# Designing a minibinder for a Bacillota 4Fe-4S Mo/W bis-MGD-type domain-containing protein

The target was a 4Fe-4S Mo/W bis-MGD-type domain-containing protein from Bacillota.

Target sequence: MTCIVCPNGCRLTVTGTGENIQVEGALCKKGIDFAVNELTRPMRSLTSTVRTVFPDMPRLPVKTRGEIPKGNMLDAMKIIRRALVTERLKTGDVVIKDVFGTDIVATATM

Starting minibinder: SFNGFYRELEELKKAIEEKGLEELMEMLESALEIAEIMEAQGYTEQEARNFLKDQMDFMRDVLANS

Structure prediction before any mutation:
């Protein structure tokens, strides 16, 4: 993998699993931390749209307020794709509560 | 075809980048990661493409109206 924490772009070789991960090729501790974080608990923000009943804005842009585990992204997208907005909302309003530990919020006003 | 689909994806990515539409870039990145997860979980390539195409159609609509 390639480290992205600084302009050097170190080429990292990672071996081991779980708590016994070894990182080679890092010039600094930040490269080691980057590799460990990428392998152990990947969290993601999800940005998408929700269907609405409004002809002037048939899809409302939304995103996760926080982050969710990468392994839950597909299931989160299925929840988002099934939802329907029936009220006018503003940026920041909650569209779907508590999807894998975060709310889904509107990113535009309608 | 495979080549036609990937060319459409590349063209869309370039158009989003040229207009500096960060939210659309985030949507594209989310969609690509989800399609990768779909294939890892046993969805067919065609099913993952259909999902991606739906997401890309929305982004094209936004670009056409911007």
């Amino acid at each position: 993998m390639t480290c992205i924490v600084c302009p050097n772009g170190c080429r990292l070789t990672v071996t081991g699993t779980g708590e016994n991960i070894q990182v080679e090729g890092a010039l600094c501790k930040k490269g080691i931390d980057f590799a460990v974080n990428e392998l152990t608990r990947p969290m993601r923000s999800l940005t998408s749209t929700v269907r609405t009943v409004f002809p002037d804005m048939p899809r409302l842009p939304v995103k996760t307020r926080g982050e969710i585990p990468k392994g839950n992204m597909l299931d989160a997208m299925k929840i988002i794709r099934r939802a329907l907005v029936t009220e006018r909302l503003k940026t920041g309003d909650v569209v779907i509560k508590d999807v894998f530990g975060t709310d889904i919020v509107a990113t535009a006003t309608m | 075809s495979f080549n036609g689909f990937y060319r459409e994806l590349e063209e869309l990515k370039k158009a989003i980048e040229e207009k500096g539409l960060e939210e659309l870039m985030e949507m594209l990145e989310s969609a690509l990661e989800i399609a990768e997860i779909m294939e890892a979980q046993g969805y067919t390539e065609q099913e993952a493409r259909n999902f991606l195409k739906d997401q890309m159609d929305f982004m094209r609509d936004v670009l056409a109206n911007s």

All the structures and outcomes below came from computational modelling, so they are predictions that no experiment has checked.

## Helices 2 and 3

The first step replaced a glutamine late in the binder's helix 2, Q41->E, and the modelled interaction got stronger. Both side chains only grazed the target's L74, while elsewhere the binder's E23 began to rest against the target's T107. These contacts explained little, though a negative charge may have suited the nearby target helix, which carries K70, K78 and R81. This design became the baseline.

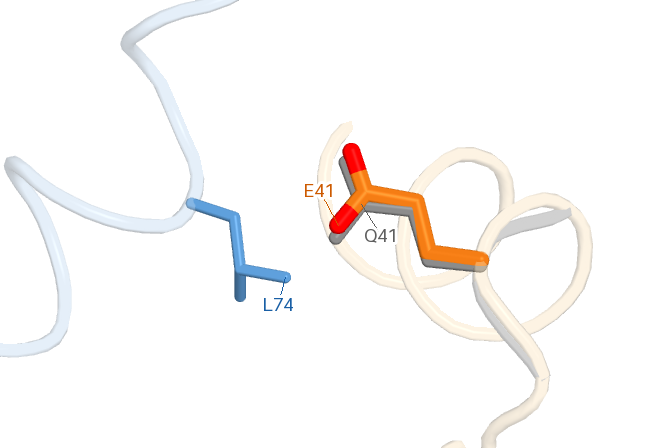
Q41->E beside the target's L74, with the old binder laid onto the new pose, the old side chain gray, the new one orange and target residues blue. Here and below, any dashes link polar atoms that lie close in one sampled model; the text counts only contacts that most of the models share.

Next came I37->D in helix 2 with D54->N in helix 3, and the pair scored far below the baseline. The binder's I37 had lain against the target's K70, M73 and L74. Its D54 had formed salt bridges with the target's R59 and R81, plus a backbone hydrogen bond to R59. The variant could not be placed reliably on the target. Putting a charge on a greasy surface and taking one away from the arginines were both plausible causes.

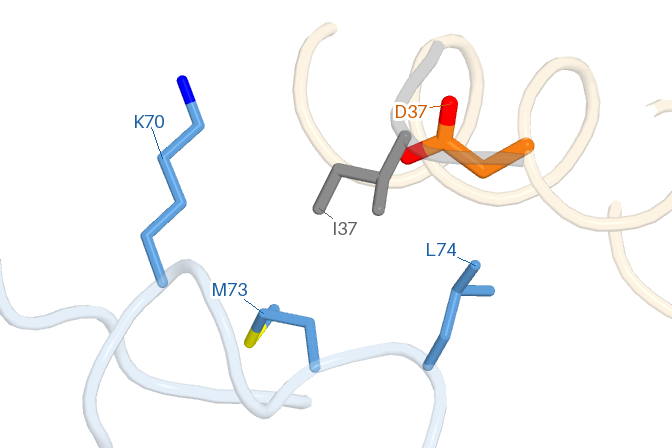
I37->D with the target's K70, M73 and L74.

Q46->E, in the binder's helix 3, left the prediction essentially unchanged. Neither the glutamine nor the glutamate kept up any contact with the target, and the baseline retained Q46.

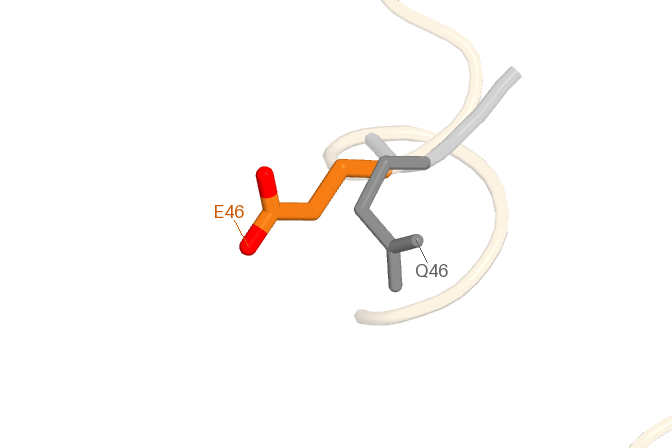
Q46->E, with no target residue near enough to draw.

## Along helix 2 and the following loop

With M27->Q, the binder was predicted to bind more weakly. The methionine had stretched across the target's strand residues T47, S48 and T49, whereas the glutamine reached only T47. The two are similar in length, so a polar amide was probably a poorer cover for this strand than a flexible, nonpolar tip. M27 stayed.

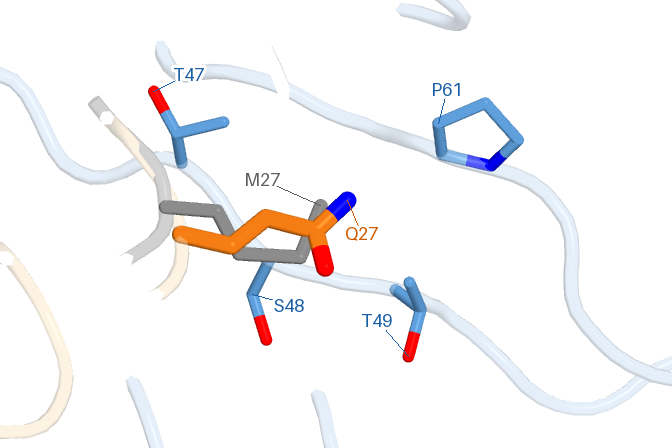
M27->Q with the target's T47, S48, T49 and P61.

I37->W was expected to hurt badly. Where the isoleucine had fitted against the target's K70, M73 and L74, the tryptophan left the model without a dependable binding arrangement. Being hydrophobic was evidently not enough here, and the large ring may have had no room.

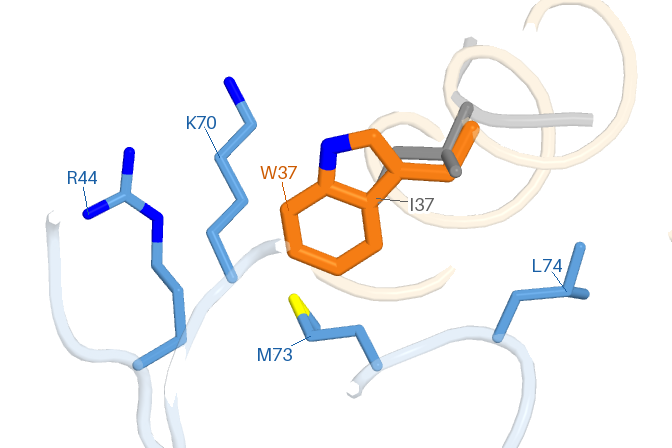
I37->W with the target's R44, K70, M73 and L74, the variant laid onto the baseline's pose.

The following step combined I37->L with Y43->R, in the loop after helix 2, and predicted binding became much worse. The binder's Y43 had leaned on the target's L74 and hydrogen-bonded to K78, and the variant had no trustworthy pose to compare. Arginine would bring a positive charge toward that lysine, while leucine branches differently from isoleucine and might sit less well on the target's M73 and L74. Neither replacement was tried alone, so the blame could not be assigned.

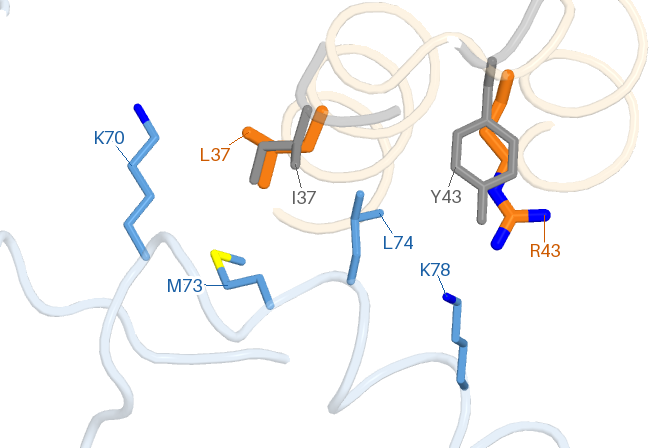
I37->L and Y43->R with the target's K70, M73, L74 and K78.

Reversing a charge in helix 2 with E26->R scored about level with the baseline. The glutamate had touched the target's T47 and formed a salt bridge with K63. The arginine lost the bridge and only brushed T47, which suggested that this ion pair contributed little. The baseline kept E26.

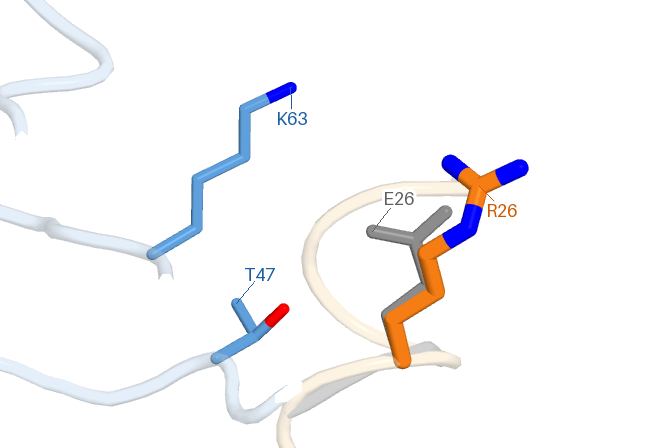
E26->R with the target's T47 and K63.

## Facing the target's arginines, methionines and threonines

D54->Q, in the binder's helix 3, was predicted to bind far more weakly. The aspartate had paired with the target's R59 and R81, and with glutamine the model found no convincing placement. Glutamine can form hydrogen bonds but is longer and uncharged, so the missing carboxylate was a likely cause. The earlier D54->N had removed that same charge.

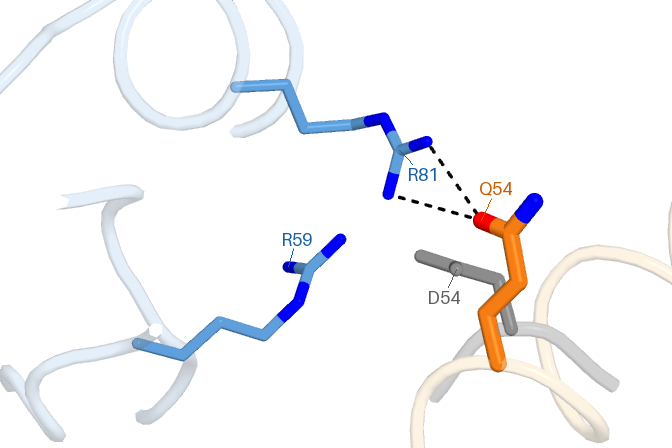
D54->Q with the target's R59 and R81.

Two helix 2 replacements, E23->A and I34->K, together scored far below the baseline. The binder's E23 had touched and hydrogen-bonded to the target's T107, and I34 had nestled against the target's M73 and M77. The variant's position on the target was left uncertain. Burying a lysine against methionines would be costly, which made I34->K the chemical suspect, although this step did not isolate it.

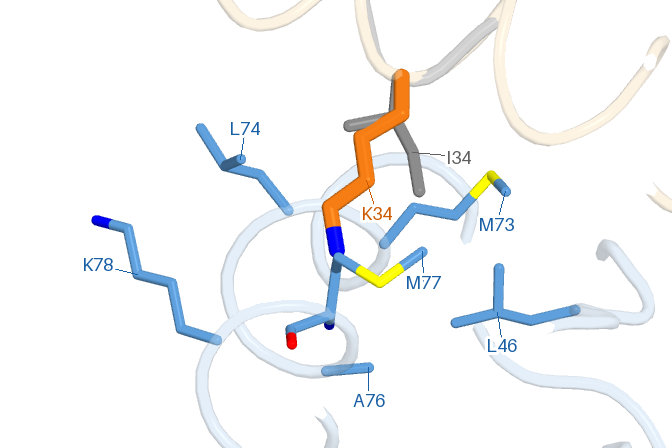
I34->K with target residues including L46, M73, L74 and M77, the variant laid onto the baseline's pose.

When E23->Y was paired with I37->Y, the modelled interaction again got much weaker. No reliable complex emerged to show what became of the contacts with the target's T107, or with its K70, M73 and L74. A bulky ring at binder position 37 echoed the tryptophan result, but the other tyrosine could also have contributed.

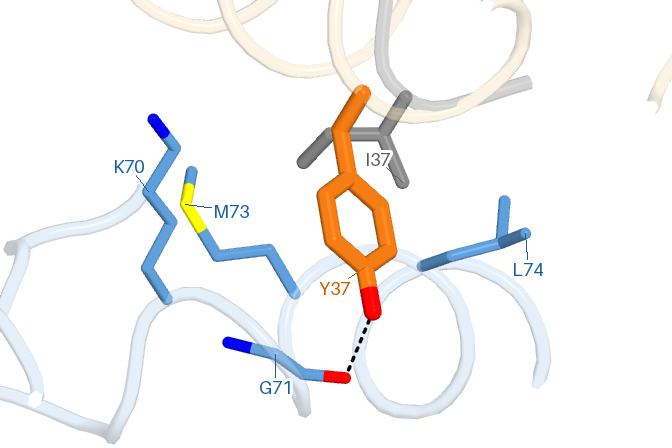
I37->Y with the target's K70, G71, M73 and L74.

E23->R alone was expected neither to help nor to hurt. The arginine gave up the hydrogen bond to the target's T107 but lay against both T107 and T47, while the binder's E33 lost touch with the target's M73. Position 23 thus appeared not to need its glutamate, hinting that the two preceding losses owed more to positions 34 and 37. The baseline was unchanged.

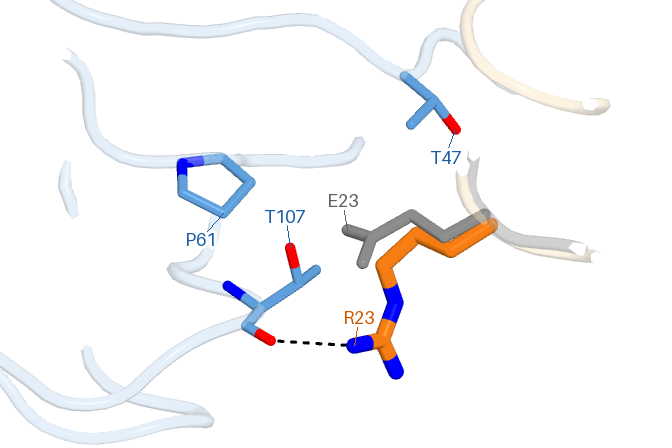
E23->R with the target's T47, P61 and T107.

## The outer surface and the central contacts

The next step made N3->D in the binder's helix 1 along with Q46->E, and the design scored above the baseline. Neither position held a lasting contact with the target before or after, so contacts did not explain the gain. Q46->E had made no difference alone, which pointed to N3->D or to the combination, perhaps through long-range attraction to the target's basic residues. Both replacements entered the baseline.

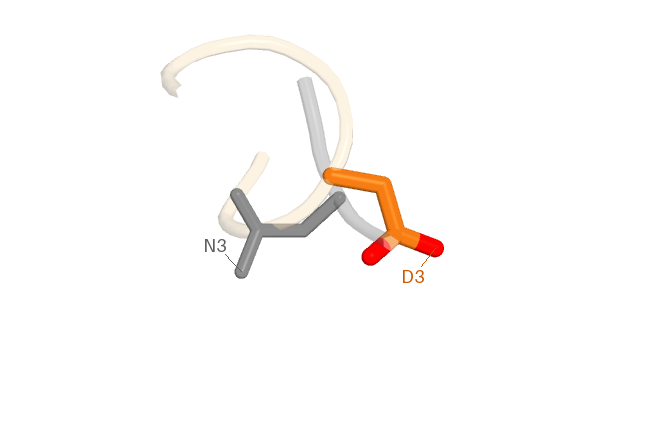
N3->D, with no target residue close enough to show.

S30->P in helix 2, together with F58->K in helix 3, was predicted to bind much worse. The binder's S30 had hydrogen-bonded to the backbone of the target's T47, and F58 had rested on the target's T49 and R59. The model could not settle on a pose for the variant. Proline lacks the hydroxyl and tends to kink helices, while lysine would swap an aromatic surface for a positive charge beside an arginine. Either could have been enough.

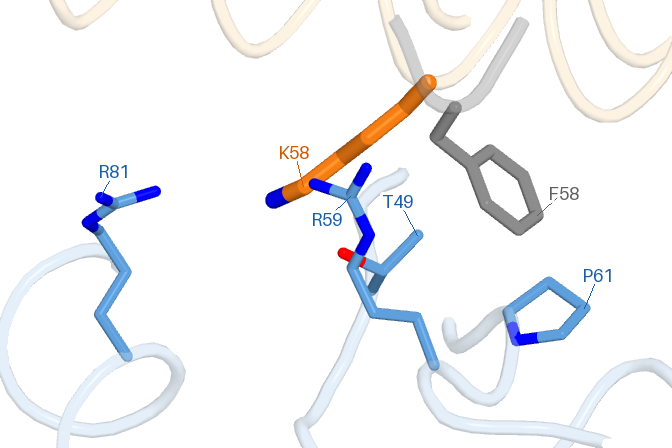
F58->K with the target's T49, R59, P61 and R81, the variant laid onto the baseline's pose.

With N50->D in helix 3, the binder was predicted to bind far more tightly. The asparagine had made no consistent contact, and the aspartate only just reached the target's R81, but the surrounding interface shifted. The binder's F51 gained packing against the target's L74 and K78, and S30 against T47. Meanwhile Y43 lost its hydrogen bond to the target's K78, and D54 lost its salt bridge to R81 and its backbone hydrogen bond to R59, keeping the R59 salt bridge.

An extra acid near the target's R81 may have favored this seating, though such a slight direct contact left the size of the gain unexplained. N50->D was carried forward.

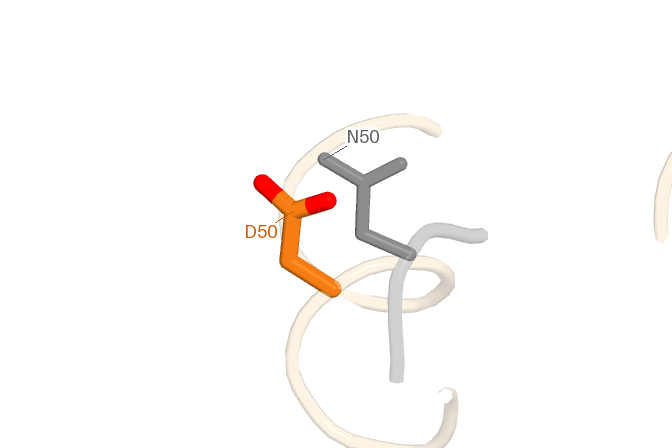
N50->D, with no target residue drawn.

D54->Y then scored far below the new baseline. The tyrosine lay against the target's R59 and R81 and made a backbone hydrogen bond to R59, but the salt bridge was gone. Elsewhere, the binder's E23, Y43 and F58 regained contacts with the target's T107, K78 and R59, respectively, while F51 came away from the target's L74 and K78, and E26 from T47. Every replacement tried at position 54 had removed the negative charge, and packing apparently could not stand in for it.

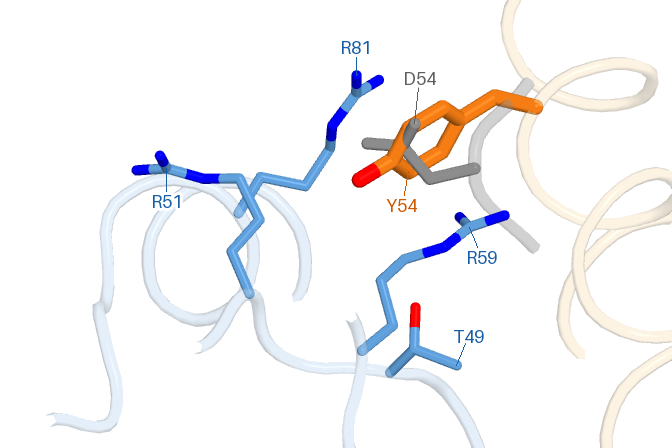
D54->Y with the target's T49, R51, R59 and R81.

Shortening an acid in helix 2, E33->D, made no clear difference to predicted binding. The glutamate had formed salt bridges with the target's R44 and K70 and packed against R44 and M73. The aspartate kept the R44 bridge and the M73 contact, and the binder's S30 newly touched the target's L46. The bridge to K70 therefore seemed dispensable. E33 remained.

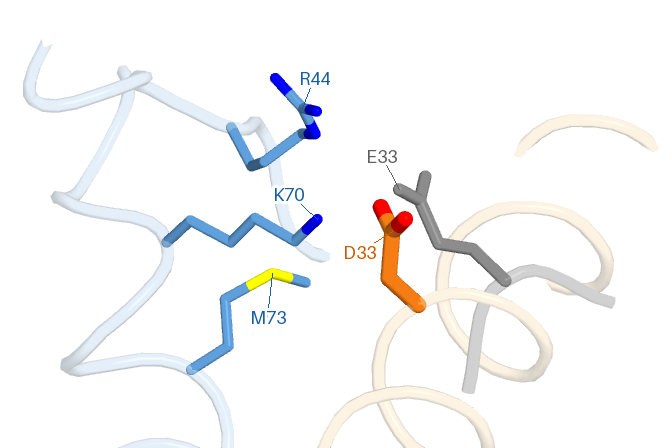
E33->D with the target's R44, K70 and M73.

## The whole interface

The best design carried N3->D, Q41->E, Q46->E and N50->D. It scored far above the starting binder, with a confidently modelled interface.

Final sequence: SFDGFYRELEELKKAIEEKGLEELMEMLESALEIAEIMEAEGYTEEEARDFLKDQMDFMRDVLANS

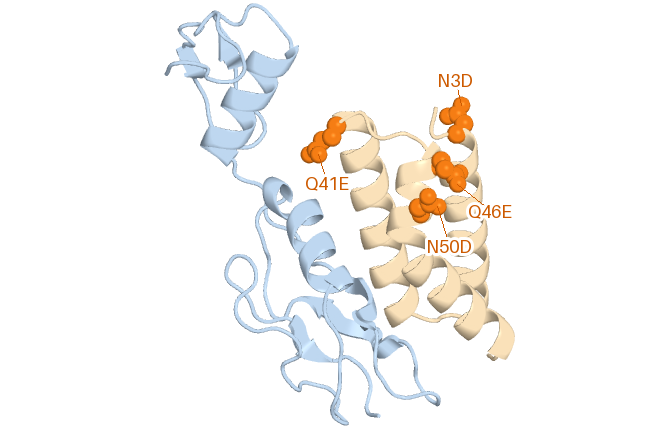
The final complex, with the target pale blue, the binder pale orange and the side chains that differ from the start as orange spheres.

The predictions favored nonpolar side chains against the target's M73, L74 and M77, supplied by the binder's I34, I37, M38, Y43 and F51. Isoleucine was the safest choice at 37, where every alternative scored far lower, although only tryptophan was tested alone. Across the target's T47 to T49, they preferred methionine to glutamine at binder position 27, with S30, Q55 and F58 completing the contacts.

Among the charged positions, the model most clearly favored aspartate at binder position 54, facing the target's R59, and at 50, near its R81. Either acid served at binder position 33, opposite the target's R44, and positions 23 and 26 tolerated arginine. All the retained replacements turned peripheral amides into acids, though not every added acid helped by itself.

The predictions argued against neutralizing D54, putting a large ring at 37 or making 27 polar. With less certainty, because they came in pairs, they also disfavored charges at 34 and 37, positive side chains at 43 and 58, and proline at 30.